# An antibody Fv against a bacterial DUF2190 protein

How does an antibody grip a surface with so few large hydrophobic side chains? This site on a bacterial DUF2190 domain-containing protein is mostly loops, rich in alanine and threonine, with an occasional leucine and scattered charges of both signs. All structures and binding effects described here come from computation, not experiment.

Target sequence: MKNFVQEGCYVEVTLPYARLSGEGVLVGTSLFGVCVVDGASGASINIHTEGVYDLTAATGAGTDAVVGAKAYWDNTNKRITPVATSNTYVGVFLAAKATADALARVRLNEMVV

Starting Fv: VH: EVKLVESGGGLVQPGGSLKLSCATSGFSFIRSLFYWVRQNSEKRLEWVAFISRDGGETFYADIVKGRFTISRDNAKNTLYLQMSRLKSEDTAMYYCTRKGFPVFYYDYKPNQKFDWGQGTLVTVSA VL: DIQMTQTTSSLSASLGDRVTISCRASQDIKNSLNWYQQKPDGTVKLLIFYADKLQSGVPSRFSGSGSGTDYSLTISNLEQEDIATYFCQQTYSRPLTFGGGTKLEIL

Co-folded model of the target and the binder:
Amino acid sequence: MKNFVQEGCYVEVTLPYARLSGEGVLVGTSLFGVCVVDGASGASINIHTEGVYDLTAATGAGTDAVVGAKAYWDNTNKRITPVATSNTYVGVFLAAKATADALARVRLNEMVV
Amino acid sequence: EVKLVESGGGLVQPGGSLKLSCATSGFSFIRSLFYWVRQNSEKRLEWVAFISRDGGETFYADIVKGRFTISRDNAKNTLYLQMSRLKSEDTAMYYCTRKGFPVFYYDYKPNQKFDWGQGTLVTVSA
Amino acid sequence: DIQMTQTTSSLSASLGDRVTISCRASQDIKNSLNWYQQKPDGTVKLLIFYADKLQSGVPSRFSGSGSGTDYSLTISNLEQEDIATYFCQQTYSRPLTFGGGTKLEIL
Repeated sequence: MKNFVQEGCYVEVTLPYARLSGEGVLVGTSLFGVCVVDGASGASINIHTEGVYDLTAATGAGTDAVVGAKAYWDNTNKRITPVATSNTYVGVFLAAKATADALARVRLNEMVV
Repeated sequence: EVKLVESGGGLVQPGGSLKLSCATSGFSFIRSLFYWVRQNSEKRLEWVAFISRDGGETFYADIVKGRFTISRDNAKNTLYLQMSRLKSEDTAMYYCTRKGFPVFYYDYKPNQKFDWGQGTLVTVSA
Repeated sequence: DIQMTQTTSSLSASLGDRVTISCRASQDIKNSLNWYQQKPDGTVKLLIFYADKLQSGVPSRFSGSGSGTDYSLTISNLEQEDIATYFCQQTYSRPLTFGGGTKLEIL
């Protein structure tokens, strides 16, 4: 078993919209991370591009997911969804998500920007 | 210390209105989701309403939809339930509940940040 | 709507006993189930989430089990403080429905 402690990759970005610490943000078309601190639109802040996070998630029919399913970011509504169409691939669900769950546990893939 | 304190309950005639408040402290209000849950005289628990962090999503139980409105004031750290056209079946103890988000999450032992208030009694009686 | 049934409304037991409280859903809720304890003073506490996960600060004598439509809360080595009413709640889909409750009394 690998005992490497995963550290978040921090990158400094200009926020495209206001975020609170712990919220997801999509910068440009492909750079997704979790905000380290609060920031207004246009602020320069660090984001984590790796790790496991509980993120705001879509609710209702079609939003349930099993462990290991691909997780996408809906940048219009600023939430995680299992729906791929028009959304950005950002990681995988690490816990099952019910249709009523307003949070989802997601491991971010350190993905290509 | 986490506190959720409901107020605004009381005796009201059928068709009347009440506005419940839930004053909060000891946690990040703006990072929390909120629910109203009620318990009737037969001790049955019933989910009433939900509001998202930014107030952009609200959902209601069918039996209160159109009559009740959940809202939040993030500047005052206070959750509200506006109740209108009250019926005798709305008589219950009303609880506010919250579910919080962690600030940072490299989680190896997840914990639910989940708290209930003490409740406020609403009695609808002719 | 998903109905939640707790067929036992009242249960009597002795200190030190093991008791099991059952909860049945009208359809598969995929382990999206919470257990709550309501003390006689009305205070409500989350005990178990996602069917079998123990909430922080809850004694390990509480455990949850089950899957699909059938779920259980087990309390081992009953203590006086366990006098309460126990509710299950499905959290899979709205409306988030509760069982009718099981009142536990100590003889």

Numbering is sequential along each chain. Binder residues are marked VH or VL, and unmarked residues are the target's. Each round modifies the parent sequence, meaning the best design so far.

## CDR-L3 and the alanine-rich loop

We begin with VL Y92E, which is predicted to bind far more loosely than the parent sequence. The tyrosine hydrogen-bonds to D64, packs against A98 and T99, and pairs its backbone with T99 and A100. With glutamate, no reliable pose emerges, plausibly because the ring is gone and an acid now faces D64.

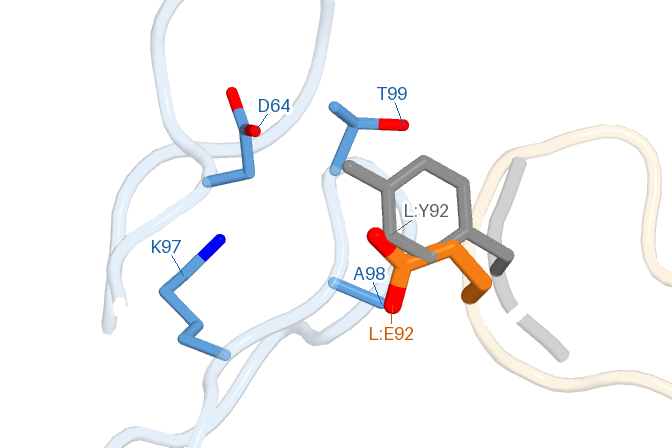
VL Y92E laid onto the earlier pose near D64, K97, A98 and T99, with the old side chain gray, the new one orange and target residues blue. Throughout, dashed lines are the polar contacts of just the one model drawn; the text goes by what most predictions agree on, which may be fewer bonds.

Together, VL T91M and VL Y92R underperform the parent sequence by a wide predicted margin. The threonine only grazes A98, A100 and D101, and the variant has no dependable pose. Arginine could in principle pair with D64, so losing the ring may matter more than charge, but the two replacements cannot be separated.

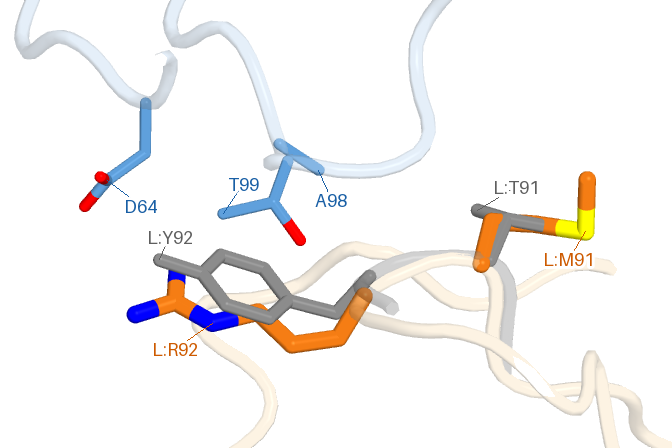
VL T91M and VL Y92R laid onto the earlier pose, with D64, A98 and T99.

## CDR-H2 and CDR-H1

VH S52N, in CDR-H2, likely makes a better binder and becomes the parent sequence. Neither residue touches the target consistently, so the contacts do not explain the gain.

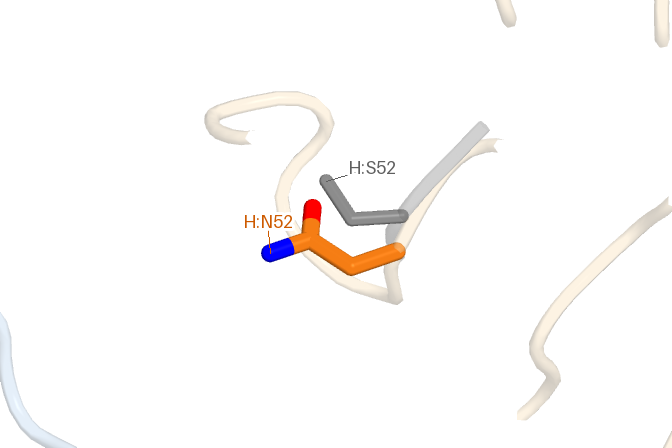
VH S52N, with no target residue close enough to draw.

Against this new parent, VH R31L ranks far lower in predicted binding. The CDR-H1 arginine forms a salt bridge with D38 and a hydrogen bond to the S21 backbone. A leucine side chain can do neither, which may be why the model finds no convincing pose.

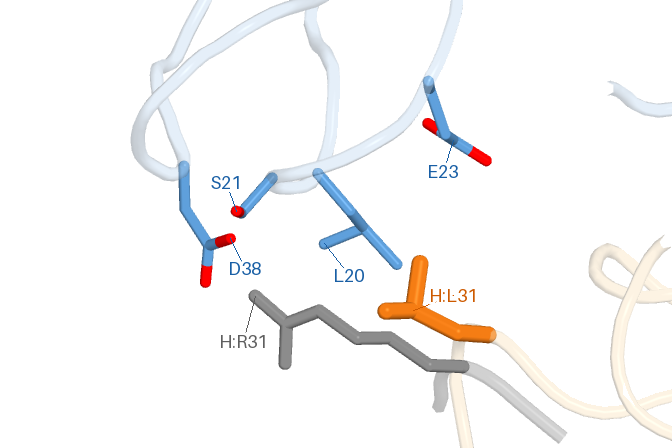
VH R31L laid onto the earlier pose, with L20, S21, E23 and D38.

VH L33K, in the same loop, is expected to bind much more loosely. Leucine rests on L103, whereas lysine leaves the pose uncertain. A long, positive side chain seems poorly suited to this spot.

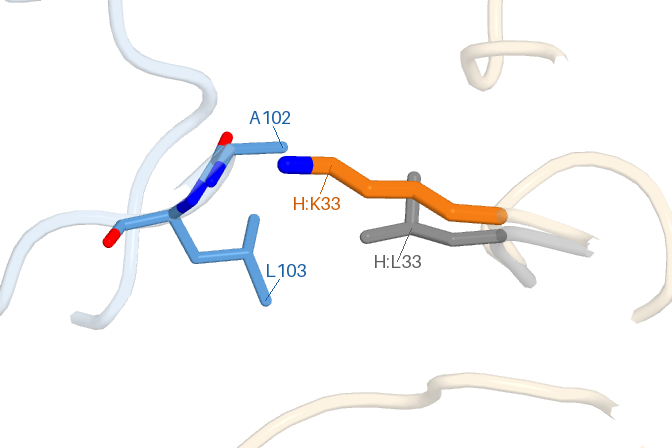
VH L33K laid onto the earlier pose, with A102 and L103.

## Around T59 and A100

VL R94K, in CDR-L3, falls far short of the parent sequence in the prediction. Arginine hydrogen-bonds to T59, and lysine yields no trustworthy pose. The charge is unchanged, so the reach or flat shape of the guanidinium may be what counts.

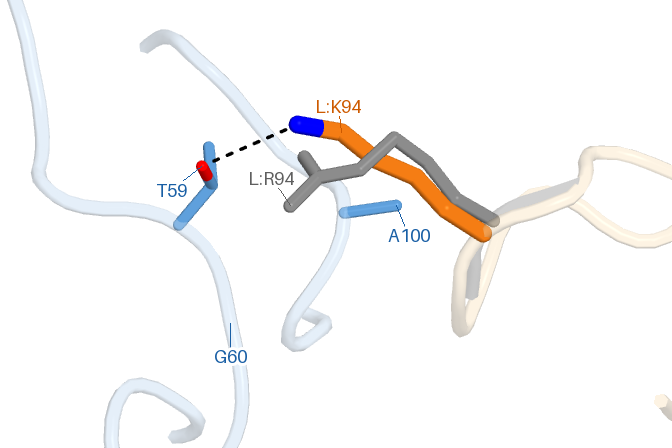
VL R94K with T59, G60 and A100.

VH F59Y with VL R94F gives a likely better binder, and both are carried forward. In CDR-H2, a phenylalanine that merely brushed T59 becomes a tyrosine that packs on it and hydrogen-bonds to it, backbone included. VL F94 trades the arginine's bond to T59 for packing on A100. VH E57 also gains hydrogen bonds to T59, and VH L33 packs on A102. The pair appears to divide polar and nonpolar work well, though neither earns the credit alone.

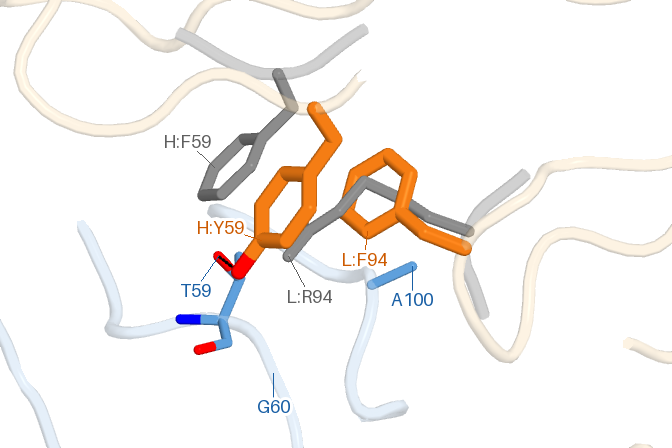
VH F59Y and VL R94F with T59, G60 and A100.

## CDR-H3

VH P110L ranks about level with the parent sequence in computed binding and is not kept. Neither residue has a lasting target contact here, and the loss of VH F50 packing on A102 carries no evident cost.

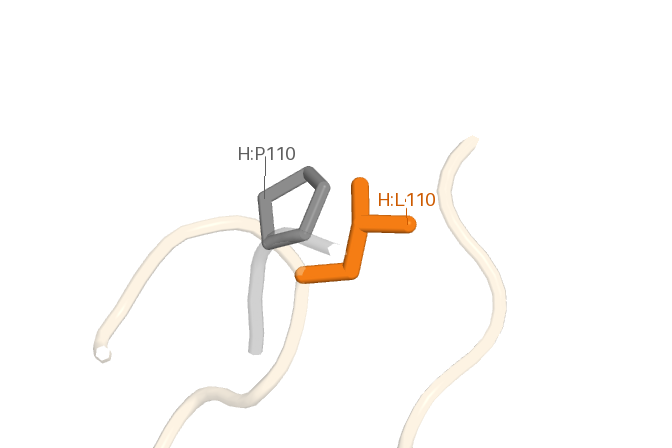
VH P110L, with no target residue within drawing range.

VH F101T is likewise predicted to bind on par, so the parent stands. Phenylalanine lies against the target's D54, L55 and L103, while threonine retains only L103. The ring's extra coverage apparently adds little.

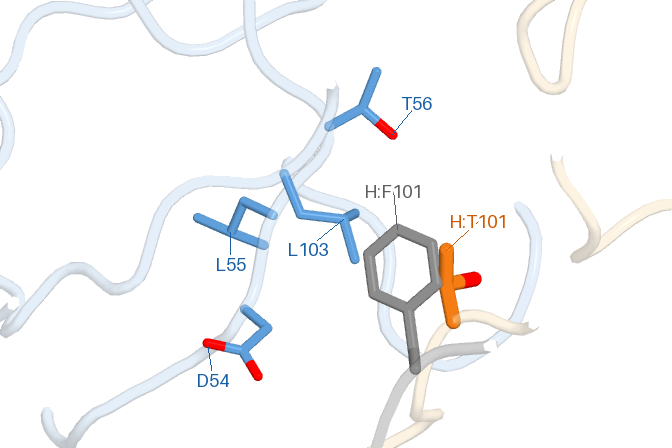
VH F101T with the target's D54, L55, T56 and L103.

## The light chain and CDR-H1

VL T91D is predicted to underperform the parent sequence badly. Both residues only skim A98, A100 and D101, and VH P102 loses its packing on the target's D54. A carboxylate near D101 may be repelled, though such light contacts leave the cause uncertain.

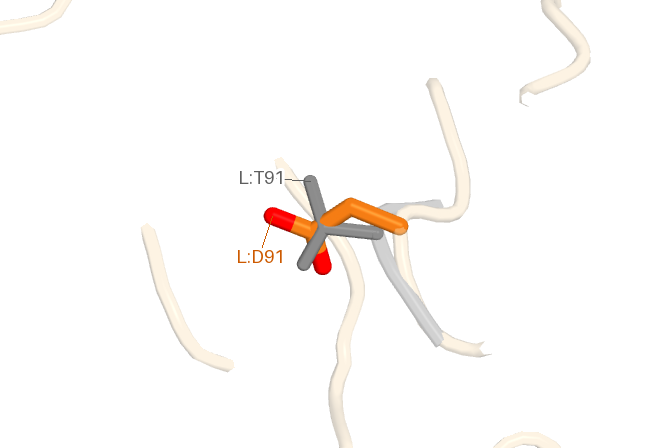
VL T91D, with no target residue near enough to show.

VL S93I, also in CDR-L3, is likely a poorer binder. Isoleucine makes no more of T99 and A100 than serine does. VL Y50 gains packing on A96, but VH D54 loses its salt bridge to R79, and VH E57 and VH Y59 lose their bonds to the T59 backbone. The branched side chain may shift the whole Fv.

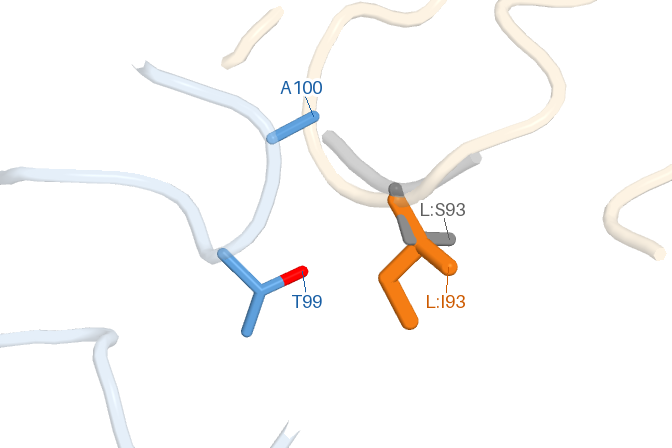
VL S93I with T99 and A100.

Compared with the parent sequence, VH R31D ranks far lower in predicted binding. Arginine bonds to the S21 backbone here, while aspartate gives no settled pose. Like leucine earlier, it lacks a long hydrogen-bond donor, and it brings negative charge toward D38.

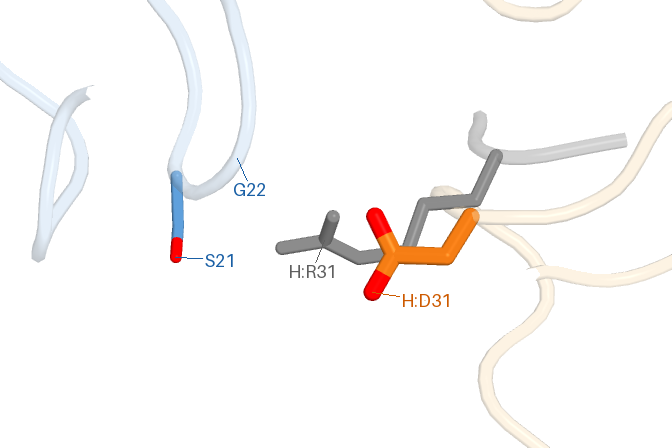
VH R31D with S21 and G22.

VL Y50F, in CDR-L2, is expected to bind about as well as the parent and is left behind. Tyrosine just reaches A96 and phenylalanine has no steady contact, so the hydroxyl looks dispensable.

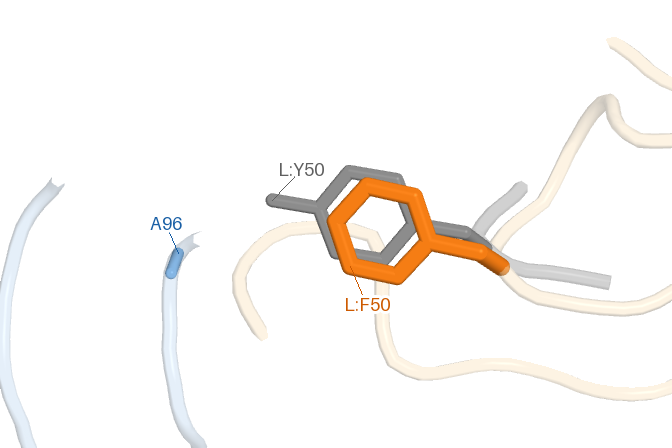
VL Y50F with A96.

VL F94M trails the parent sequence by a large predicted margin. Methionine hardly meets A100, where the ring packed, and VH E57 and VH Y59 again lose the T59 backbone. Flat-ended arginine and phenylalanine each outdo their replacements here, suggesting that shape matters more than hydrophobicity alone.

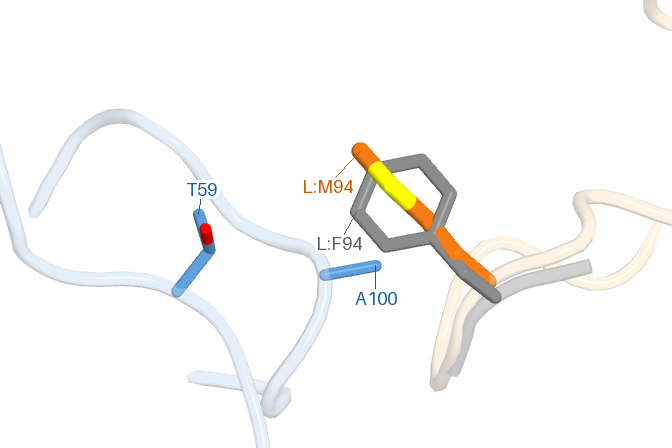
VL F94M with T59 and A100.

## From L103 to L20 and R79

VH L33D is likely a better binder and becomes the parent sequence. Aspartate keeps only a faint contact with A102, where leucine packed. VH R53 gains packing on L103 and gives up its salt bridge to E23, while VH F50 and VH P102 lose packing on the target's A102 and D54, respectively. These contacts do not readily explain the gain. Given the lysine result, a short acid may suit the binder's own basic neighbors, such as VH R53.

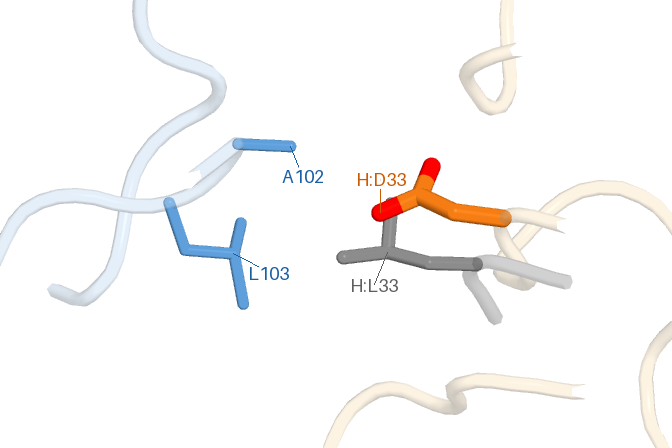
VH L33D with A102 and L103.

VH I30R, in CDR-H1, ranks above that parent in predicted binding and is kept. Arginine packs on L20 as isoleucine did, and VH P102 gains packing on D101 and L103. Its aliphatic stem presumably preserves the contact while its charge suits nearby D38, although it forms no salt bridge.

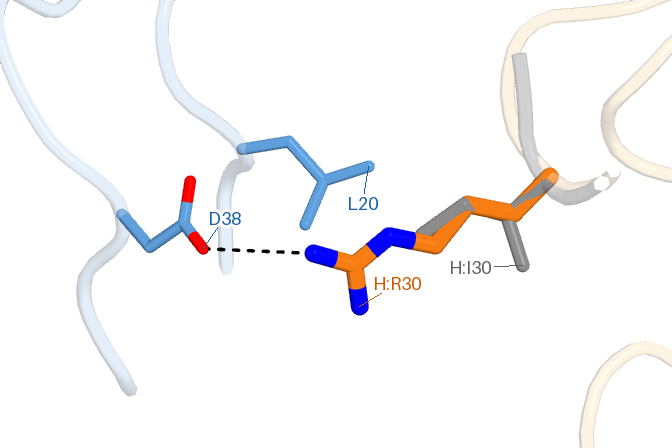
VH I30R with L20 and D38.

VH D54Y, in CDR-H2, is predicted to bind far more loosely. Tyrosine exchanges the salt bridge to R79 for a hydrogen bond to E23 and packing on T56, and VH Y59 gains packing on G60. The new contacts apparently cannot make up for the charge pair.

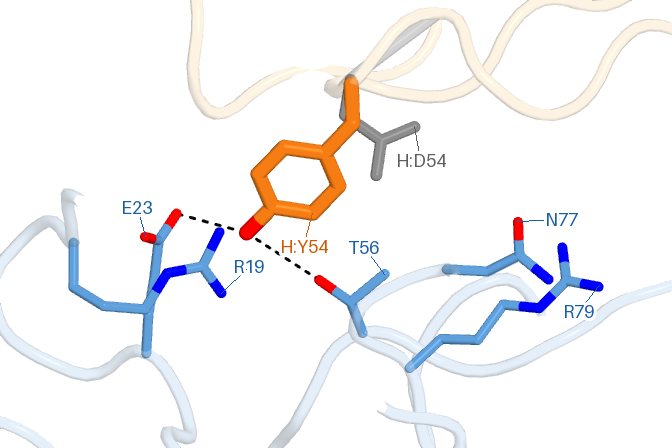
VH D54Y with R19, E23, T56, N77 and R79.

## The assembled interface

The best design carries VH I30R, VH L33D, VH S52N, VH F59Y and VL R94F. It has a confidently modelled interface and is predicted to bind far better than the starting Fv.

Final Fv: VH: EVKLVESGGGLVQPGGSLKLSCATSGFSFRRSDFYWVRQNSEKRLEWVAFINRDGGETYYADIVKGRFTISRDNAKNTLYLQMSRLKSEDTAMYYCTRKGFPVFYYDYKPNQKFDWGQGTLVTVSA VL: DIQMTQTTSSLSASLGDRVTISCRASQDIKNSLNWYQQKPDGTVKLLIFYADKLQSGVPSRFSGSGSGTDYSLTISNLEQEDIATYFCQQTYSFPLTFGGGTKLEIL

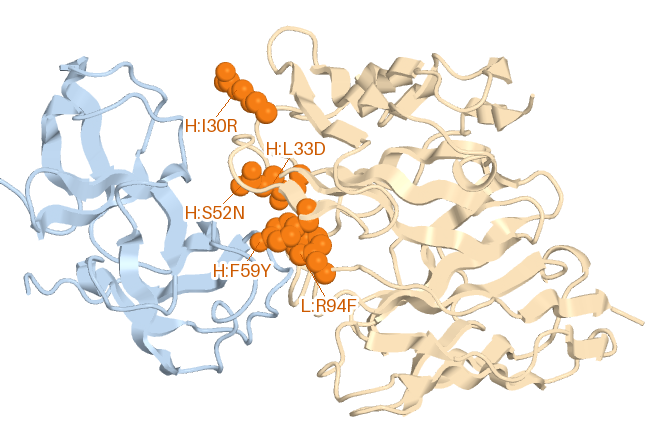
The final complex, with the target pale blue, the binder pale orange and side chains that differ from the start as orange spheres.

The predictions favor aromatic rings along the alanine-rich loop: tyrosine at VL 92, against A98 and bonded to D64, and phenylalanine at VL 94, on A100. T59 is best served by hydrogen-bonding partners, here VH Y59 and VH E57. Arginines suit VH 30 and VH 31, covering L20, with VH R31 reaching S21 and D38. Acids at VH 54 and VH 57 answer R79, and VH D107, never varied, pairs with R105. VH R53, VH F101 and VH P102 cover L103. Aspartate at VH 33 and asparagine at VH 52 are favored for less obvious reasons, while VH 101, VH 110 and VL 50 tolerate the replacements tried.

The same predictions argue against acids at VL 91, VL 92 or VH 31, lysine at VH 33, a flexible lysine or methionine at VL 94, and isoleucine at VL 93. They also disfavor trading the charge at VH 31 or VH 54 for hydrophobic bulk.